A minibinder against an NAD(FAD)-dependent dehydrogenase

An arginine sits on a loop just ahead of an exposed strand, offering a binder both a positive charge and a stretch of backbone for hydrogen bonding. It belongs to our target, an NAD(FAD)-dependent dehydrogenase from Eubacteriales, or possibly one domain of that enzyme. All structures and binding effects described here are computed, and none is measured.

The target sequence: MMQREITCIGCPMGCNLIVQIENGEVVNVSGNSCKIGIDHAKKECTNPTRIVTTTFPVLNGIYPRVAVKTAEAIPKYKIEECMKALKDVAVTAPISRGDILFRNIVQTGINIVATQSVAKK

The starting binder, 70 residues long: SGFIYVEYPNFVMPVDPKAMVDMAKEDGLEAAKEMLRIMFDEVIKDNPEYAEELRKSLEEAIKMVEEEAQ

This is the structural model for those sequences.
Amino acid sequence: MMQREITCIGCPMGCNLIVQIENGEVVNVSGNSCKIGIDHAKKECTNPTRIVTTTFPVLNGIYPRVAVKTAEAIPKYKIEECMKALKDVAVTAPISRGDILFRNIVQTGINIVATQSVAKK
Amino acid sequence: SGFIYVEYPNFVMPVDPKAMVDMAKEDGLEAAKEMLRIMFDEVIKDNPEYAEELRKSLEEAIKMVEEEAQ
């Protein structure tokens, strides 16, 4: 049996949770004030995922960069590989909000999309 | 040359402070501040429960860029 102590940050309460893990599965969570704390503990201890938000350089745009995000949350352990894969990416205006700017980031099947529009100069 | 990772339970925002300072020097301080506002506003829209904390972080990021670029 393995125990982890984590802080619930899905709500203002910030509960300290004790998570018991057997065979890679959460079997008990204590210290929670609500179901959000239980769901957070299960996800964080087994398969933490994050939406990654960043910017790309823009060529020939009215802004020099565009805000982007992963269309879905990706595994946390892939985030550094994700940033490495994006290091030299640049995109050309015009860009419309929702455009796919990078496909299948780090073999997740998840695309990176624009969260803003950038008109061309 | 490394990212600063601003991490929350459901999202992470890798920030490149050198890129923002370079933008301020090359394209003007207001352009860099506007890019920071856009980036943070998009995250706040999706995560309103963290809005106060994120706005405070935005003001700190703007101040850092102002100090480093001037």

The arginine is R50. Together with target K76, it forms salt bridges with binder E7. Binder N10 and V12 pair backbone to backbone with the target strand at I51 and T53, while binder F3, Y5 and P14 lie against target M83 on a nearby helix. The binder's helices cover target T53 to T55, P64, R65, T115 and Q116. Each step mutates the current lead, the best design so far, and is judged against it.

Step 1 makes E7Y, P14L and M23D, and this variant is predicted to bind far less tightly than the start. No reliable pose emerges. The mutations remove the charge facing target R50 and K76, replace the proline against target V52 and M83, and put an acid where methionine lay on target P64 and R65. Any of these could be responsible.

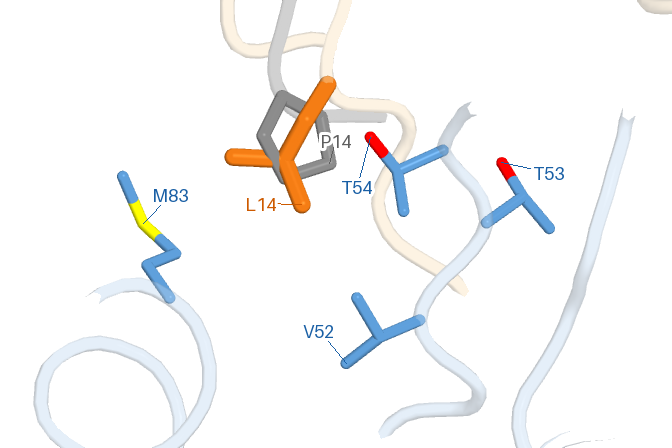
Binder P14L near target V52, T53, T54 and M83, with the old side chain gray, the new one orange and target residues blue. In every panel, a dashed line is a polar contact in that particular model; the text follows the consensus of the predictions, so the two can differ.

In step 2, P14M with K45R is expected to raise affinity, and the pair enters the current lead. Proline has no backbone NH to donate. Methionine does, and binder M14 now makes backbone hydrogen bonds to target T53 and T54 while still touching M83. Binder R45 lands near the like charge of target R97, and binder Y5 loses its packing. Longer strand pairing is the likely benefit, though neither mutation is tested alone.

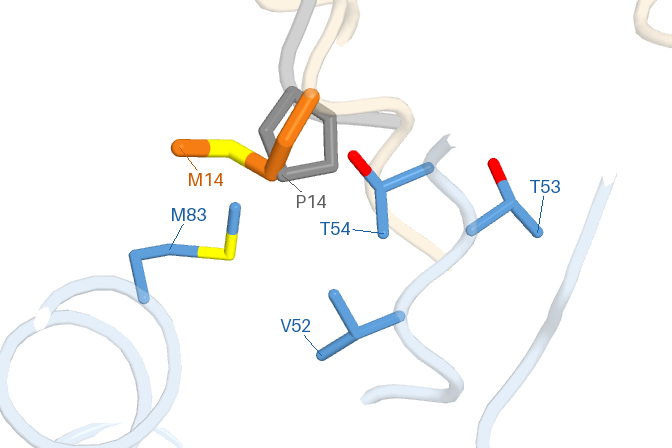
Binder P14M beside target V52, T53, T54 and M83.

What V12S, M14L and E42L do to predicted binding in step 3 is weaken it greatly. The model cannot place this variant with confidence. In the current lead, V12 rests on target V52, M14 on target M83, and E42 forms salt bridges with target K69 and R97. Losing nonpolar bulk at binder 12 or charge at 42 could each hurt, and the leucine at 14 is not cleared either.

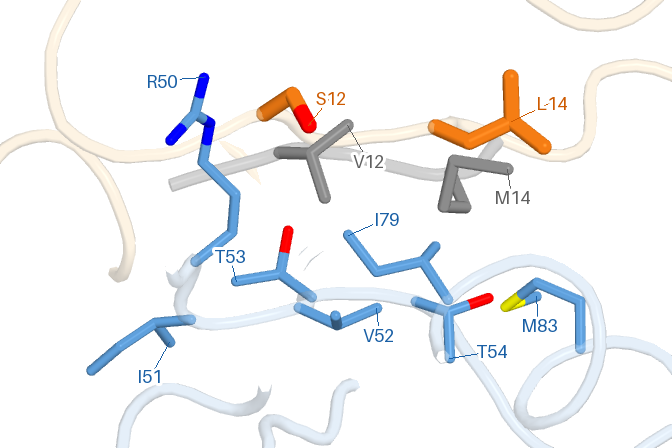
Binder M14L and V12S, laid onto the earlier design's pose, with target R50 to T54, I79 and M83.

Step 4 brings F3L, N10D and V12F, which make the modelled binder stick much less tightly. Binder L3 no longer holds target M83, and binder P9 leaves target I9. Yet D10 gains a salt bridge to target K43, and F12 spreads over target R50, V52 and I79 with strand pairing intact. New contacts evidently need not add up to a better design.

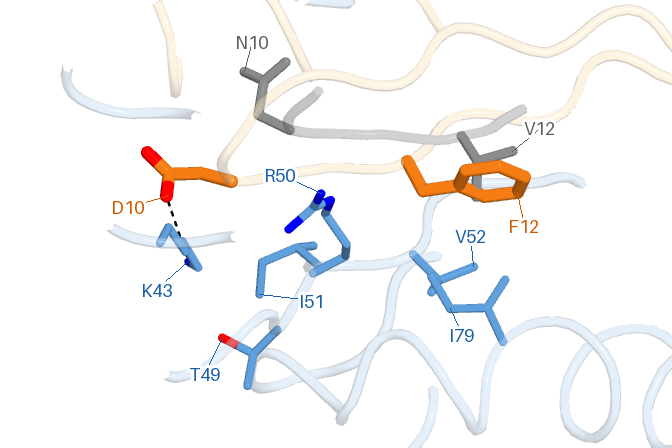
Binder V12F and N10D near target K43, R50, I51, V52 and I79.

Predicted binding under M13T, M14F and D27K, step 5, is impaired. Binder T13 gains a hydrogen bond to target T53, F14 covers target V52, I79 and M83, and K27 touches target P64 as the aspartate did. Apart from binder P9 losing target I9, the contacts offer little explanation.

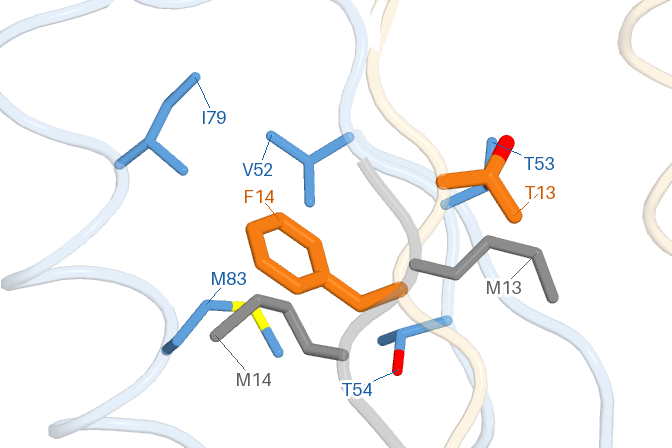
Binder M14F and M13T with target V52, T53, T54, I79 and M83.

The N10T and M23I variant of step 6 is predicted to bind less tightly than the current lead. Binder T10 keeps the backbone bond to target I51, and I23 touches target R65 as well as P64. Both new residues branch at the beta carbon, which may suit a tight turn and a helix poorly, but the contacts reveal no fault.

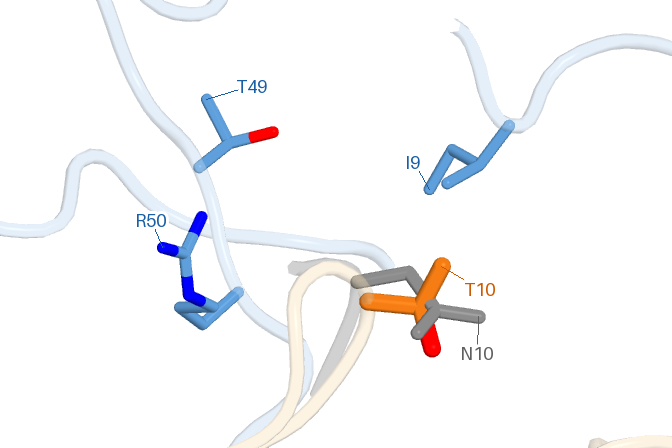
Binder N10T near target I9, T49 and R50.

In step 7, E7D with M14F is expected to leave affinity about the same, so the current lead stays. The shorter acid still bridges target R50 and K76. Binder F14 again covers target V52, I79 and M83, while binder F3 loses M83. Since phenylalanine is tolerated here, the loss in step 5 may owe more to its companions.

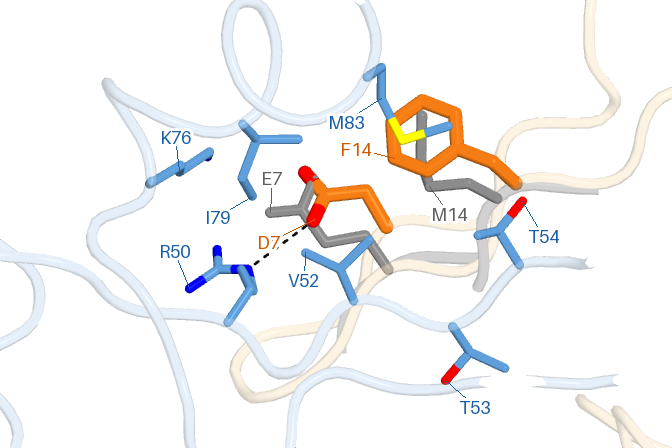
Binder M14F and E7D with target R50, V52, K76, I79 and M83.

What E42K alone does in step 8 is sharply weaken predicted binding. The glutamate's salt bridges to target K69 and R97 give way to a positive charge beside R97, and binder D46 loses K69 too. The lysine reaches target T115 and Q116, but this apparently cannot offset reversing a charge on a basic patch.

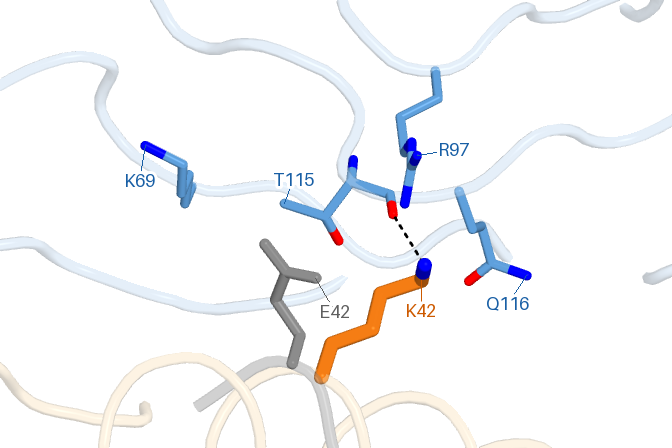
Binder E42K among target K69, R97, T115 and Q116.

Step 9, with E7L and D46E, makes the binder stick far less tightly in the prediction. No dependable pose remains. Binder D46 paired with target K69, and glutamate at least retains that charge. Leucine offers nothing charged to target R50 and K76, making E7L the likelier cause.

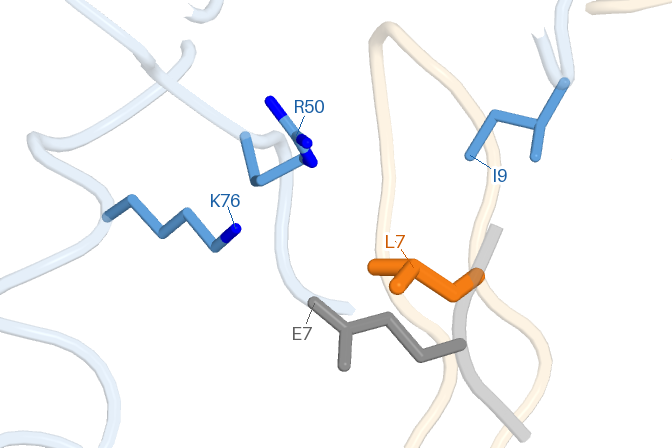
Binder E7L near target I9, R50 and K76.

Computed binding under E7H, step 10, is severely impaired. Histidine, mostly uncharged at neutral pH, makes no lasting target contact where glutamate bridged target R50 and K76. Some packing shifts elsewhere, but this single mutation is good evidence that binder position 7 needs an acid.

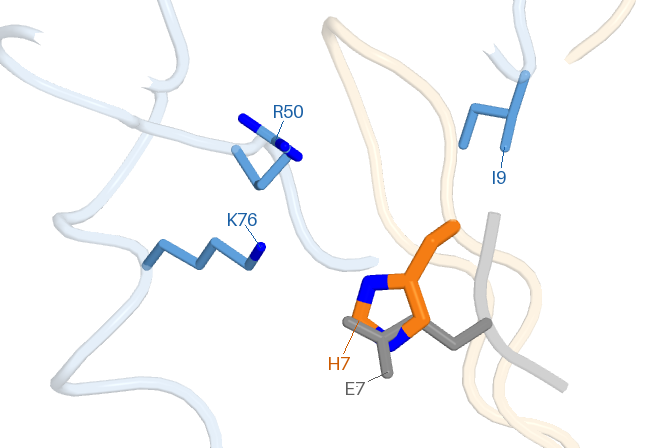
Binder E7H near target I9, R50 and K76.

The D46L and Y50F variant of step 11 is predicted to bind less tightly. Binder position 46 loses its salt bridge to target K69, and so does binder E42. Binder Y50 only grazed target I9, and F50 makes no stable contact. Leaving K69 without its acidic partners is the more plausible cost.

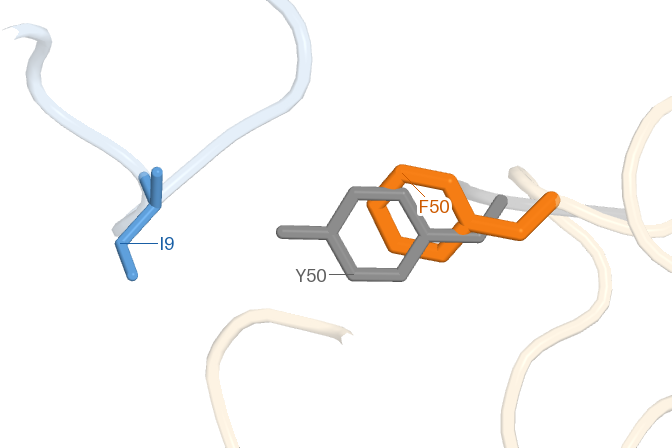
Binder Y50F near target I9.

In step 12, F3Y, V6I and M23L are expected to raise affinity, and all are carried forward. Binder Y3 lies on target M83 and L23 on target P64, as their predecessors did, while I6 stays off the target. Binder V43 gains target T53 and binder M39 loses target T55. These contacts hardly explain the gain, which might reflect better packing within the binder.

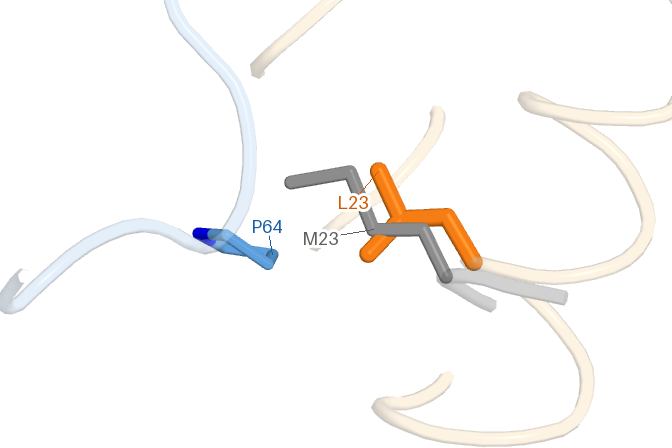
Binder M23L beside target P64.

What P9V, F11W and M35N do in step 13 is greatly weaken predicted binding. Binder V9 keeps target I9 but loses G10, and the backbone bonds from binder positions 8 and 9 to target R50 disappear. W11 reaches beyond target I51 to T53 and K69, while N35 only brushes target T55 and R65, which methionine covered. A disturbed turn and lost nonpolar cover are both candidates.

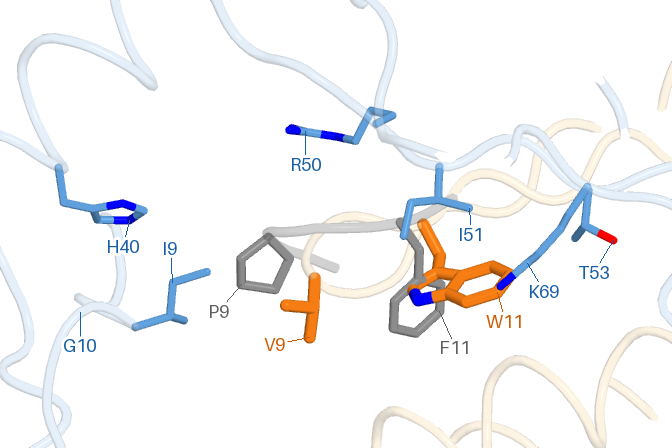
Binder P9V and F11W near target I9, G10, R50, I51, T53 and K69.

Put simply, F11P in step 14 makes the modelled binder stick much less tightly. The ring that lay on target I51 is gone. Although P11 makes a backbone bond to I51, binder N10 loses its own, and binder Y8 and P9 lose theirs to target R50. Proline probably distorts the entry into the paired strand.

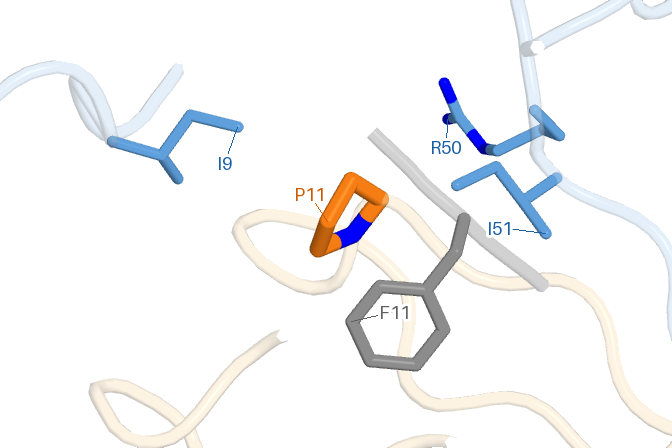
Binder F11P with target I9, R50 and I51.

Predicted binding under M14A, step 15, is improved, giving a new current lead. Alanine keeps the backbone bonds to target T53 and T54 and still touches M83. Binder Y5 regains target M83 and binder V12 regains target I79, though V12 leaves target V52. We can infer that position 14 mainly supplies backbone, and that a small side chain lets its neighbours settle against the target helix.

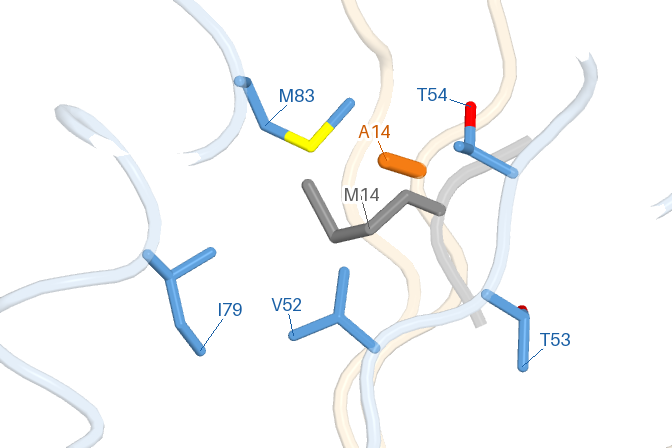
Binder M14A with target V52, T53, T54, I79 and M83.

The M39H variant of step 16 is predicted to bind more tightly and becomes the current lead. Methionine simply lay against target T53 and T54, whereas histidine hydrogen bonds to T53 and rests on T54 and T55. Nearby, binder M35 loses target T55 and A67, and binder I38 moves from target Q116 to Y63. A polar ring seems to suit these threonines, which offer both hydroxyl and methyl groups.

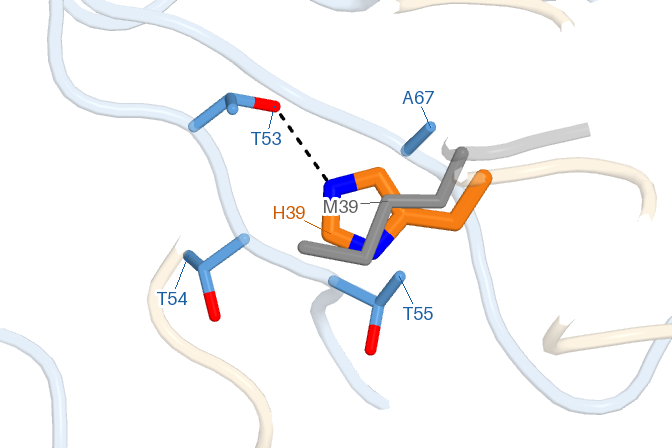
Binder M39H beside target T53, T54, T55 and A67.

In step 17, E7H with V43I is expected to lower affinity. Binder I43 sits more fully on target T53 than valine did, but H7 merely skims target K76, and the salt bridges to K76 and R50 are gone. The drop is milder than in step 10, perhaps because the rest of the interface has changed.

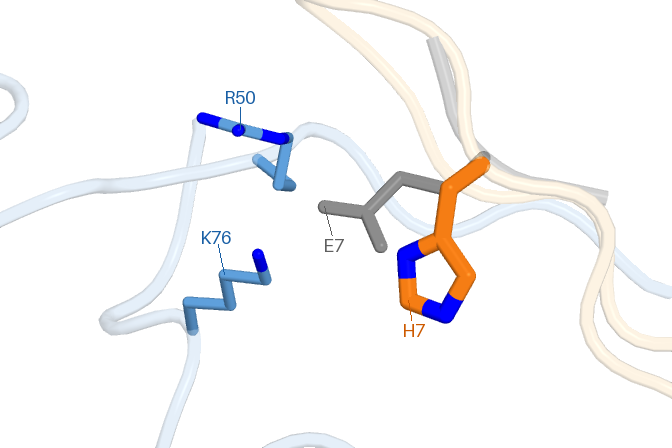
Binder E7H near target R50 and K76.

What Y3F, F11Y and R45K do to predicted binding in step 18 is weaken it. Binder F3 and Y11 keep the contacts with target M83 and I51, and K45 avoids the close approach to target R97. However, binder Y8 and P9 lose their backbone bonds to target R50. That loss has accompanied every replacement of F11, which hints that phenylalanine helps position the turn.

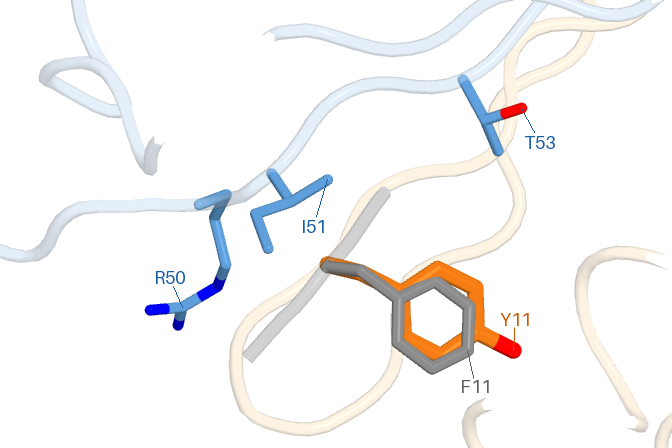
Binder F11Y with target R50, I51 and T53.

Step 19, E42D, leaves the modelled binder sticking about as before, and the mutation is not kept. In this lead, E42 touches target T115 without steady salt bridges. Aspartate hydrogen bonds to T115 and touches target A67. Set beside E42K, this suggests that the sign of the charge matters more than side-chain length.

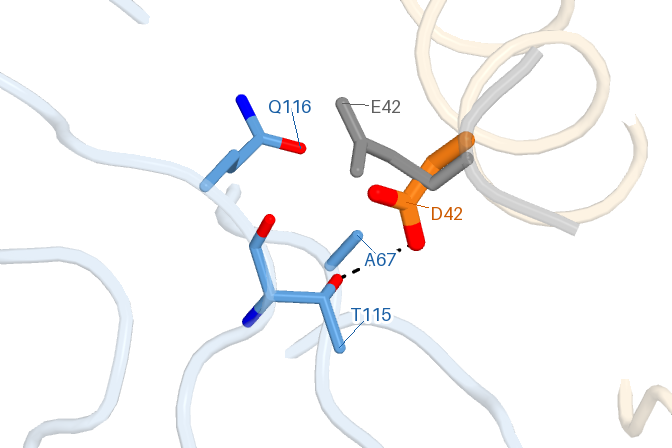
Binder E42D near target A67, T115 and Q116.

The best design overall comes from step 16. It carries F3Y, V6I, P14A, M23L, M39H and K45R, has a confidently modelled interface, and is predicted to bind far better than the start.

Its sequence: SGYIYIEYPNFVMAVDPKAMVDLAKEDGLEAAKEMLRIHFDEVIRDNPEYAEELRKSLEEAIKMVEEEAQ

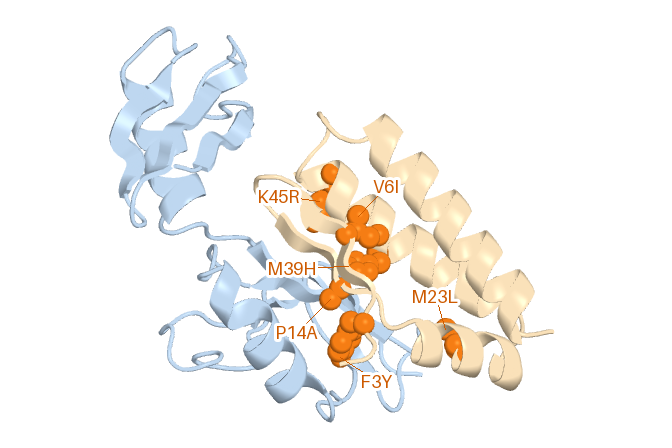
The final complex, with the target pale blue, the binder pale orange and side chains that differ from the start as orange spheres.

What does this target want? The predictions favor a binder strand paired along target I51 to T54, entered through a turn whose backbone bonds to R50. They favor keeping binder P9, F11 and V12 there, with alanine at 14 to extend the pairing without bulk. They also favor an acid at binder 7 for target R50 and K76, acids at 42 and 46 near target K69 and R97, and histidine at 39 for the threonines. Aromatic residues at binder 3 and 5 cover target M83, and nonpolar ones at 23 and 35 cover target P64 and R65, though no single mutation tests these positions.

The predictions disfavor an uncharged residue at binder 7, lysine at 42 and proline at 11. They also counsel against enlarging side chains just to add contacts, especially when the backbone bonds to target R50 are lost in exchange.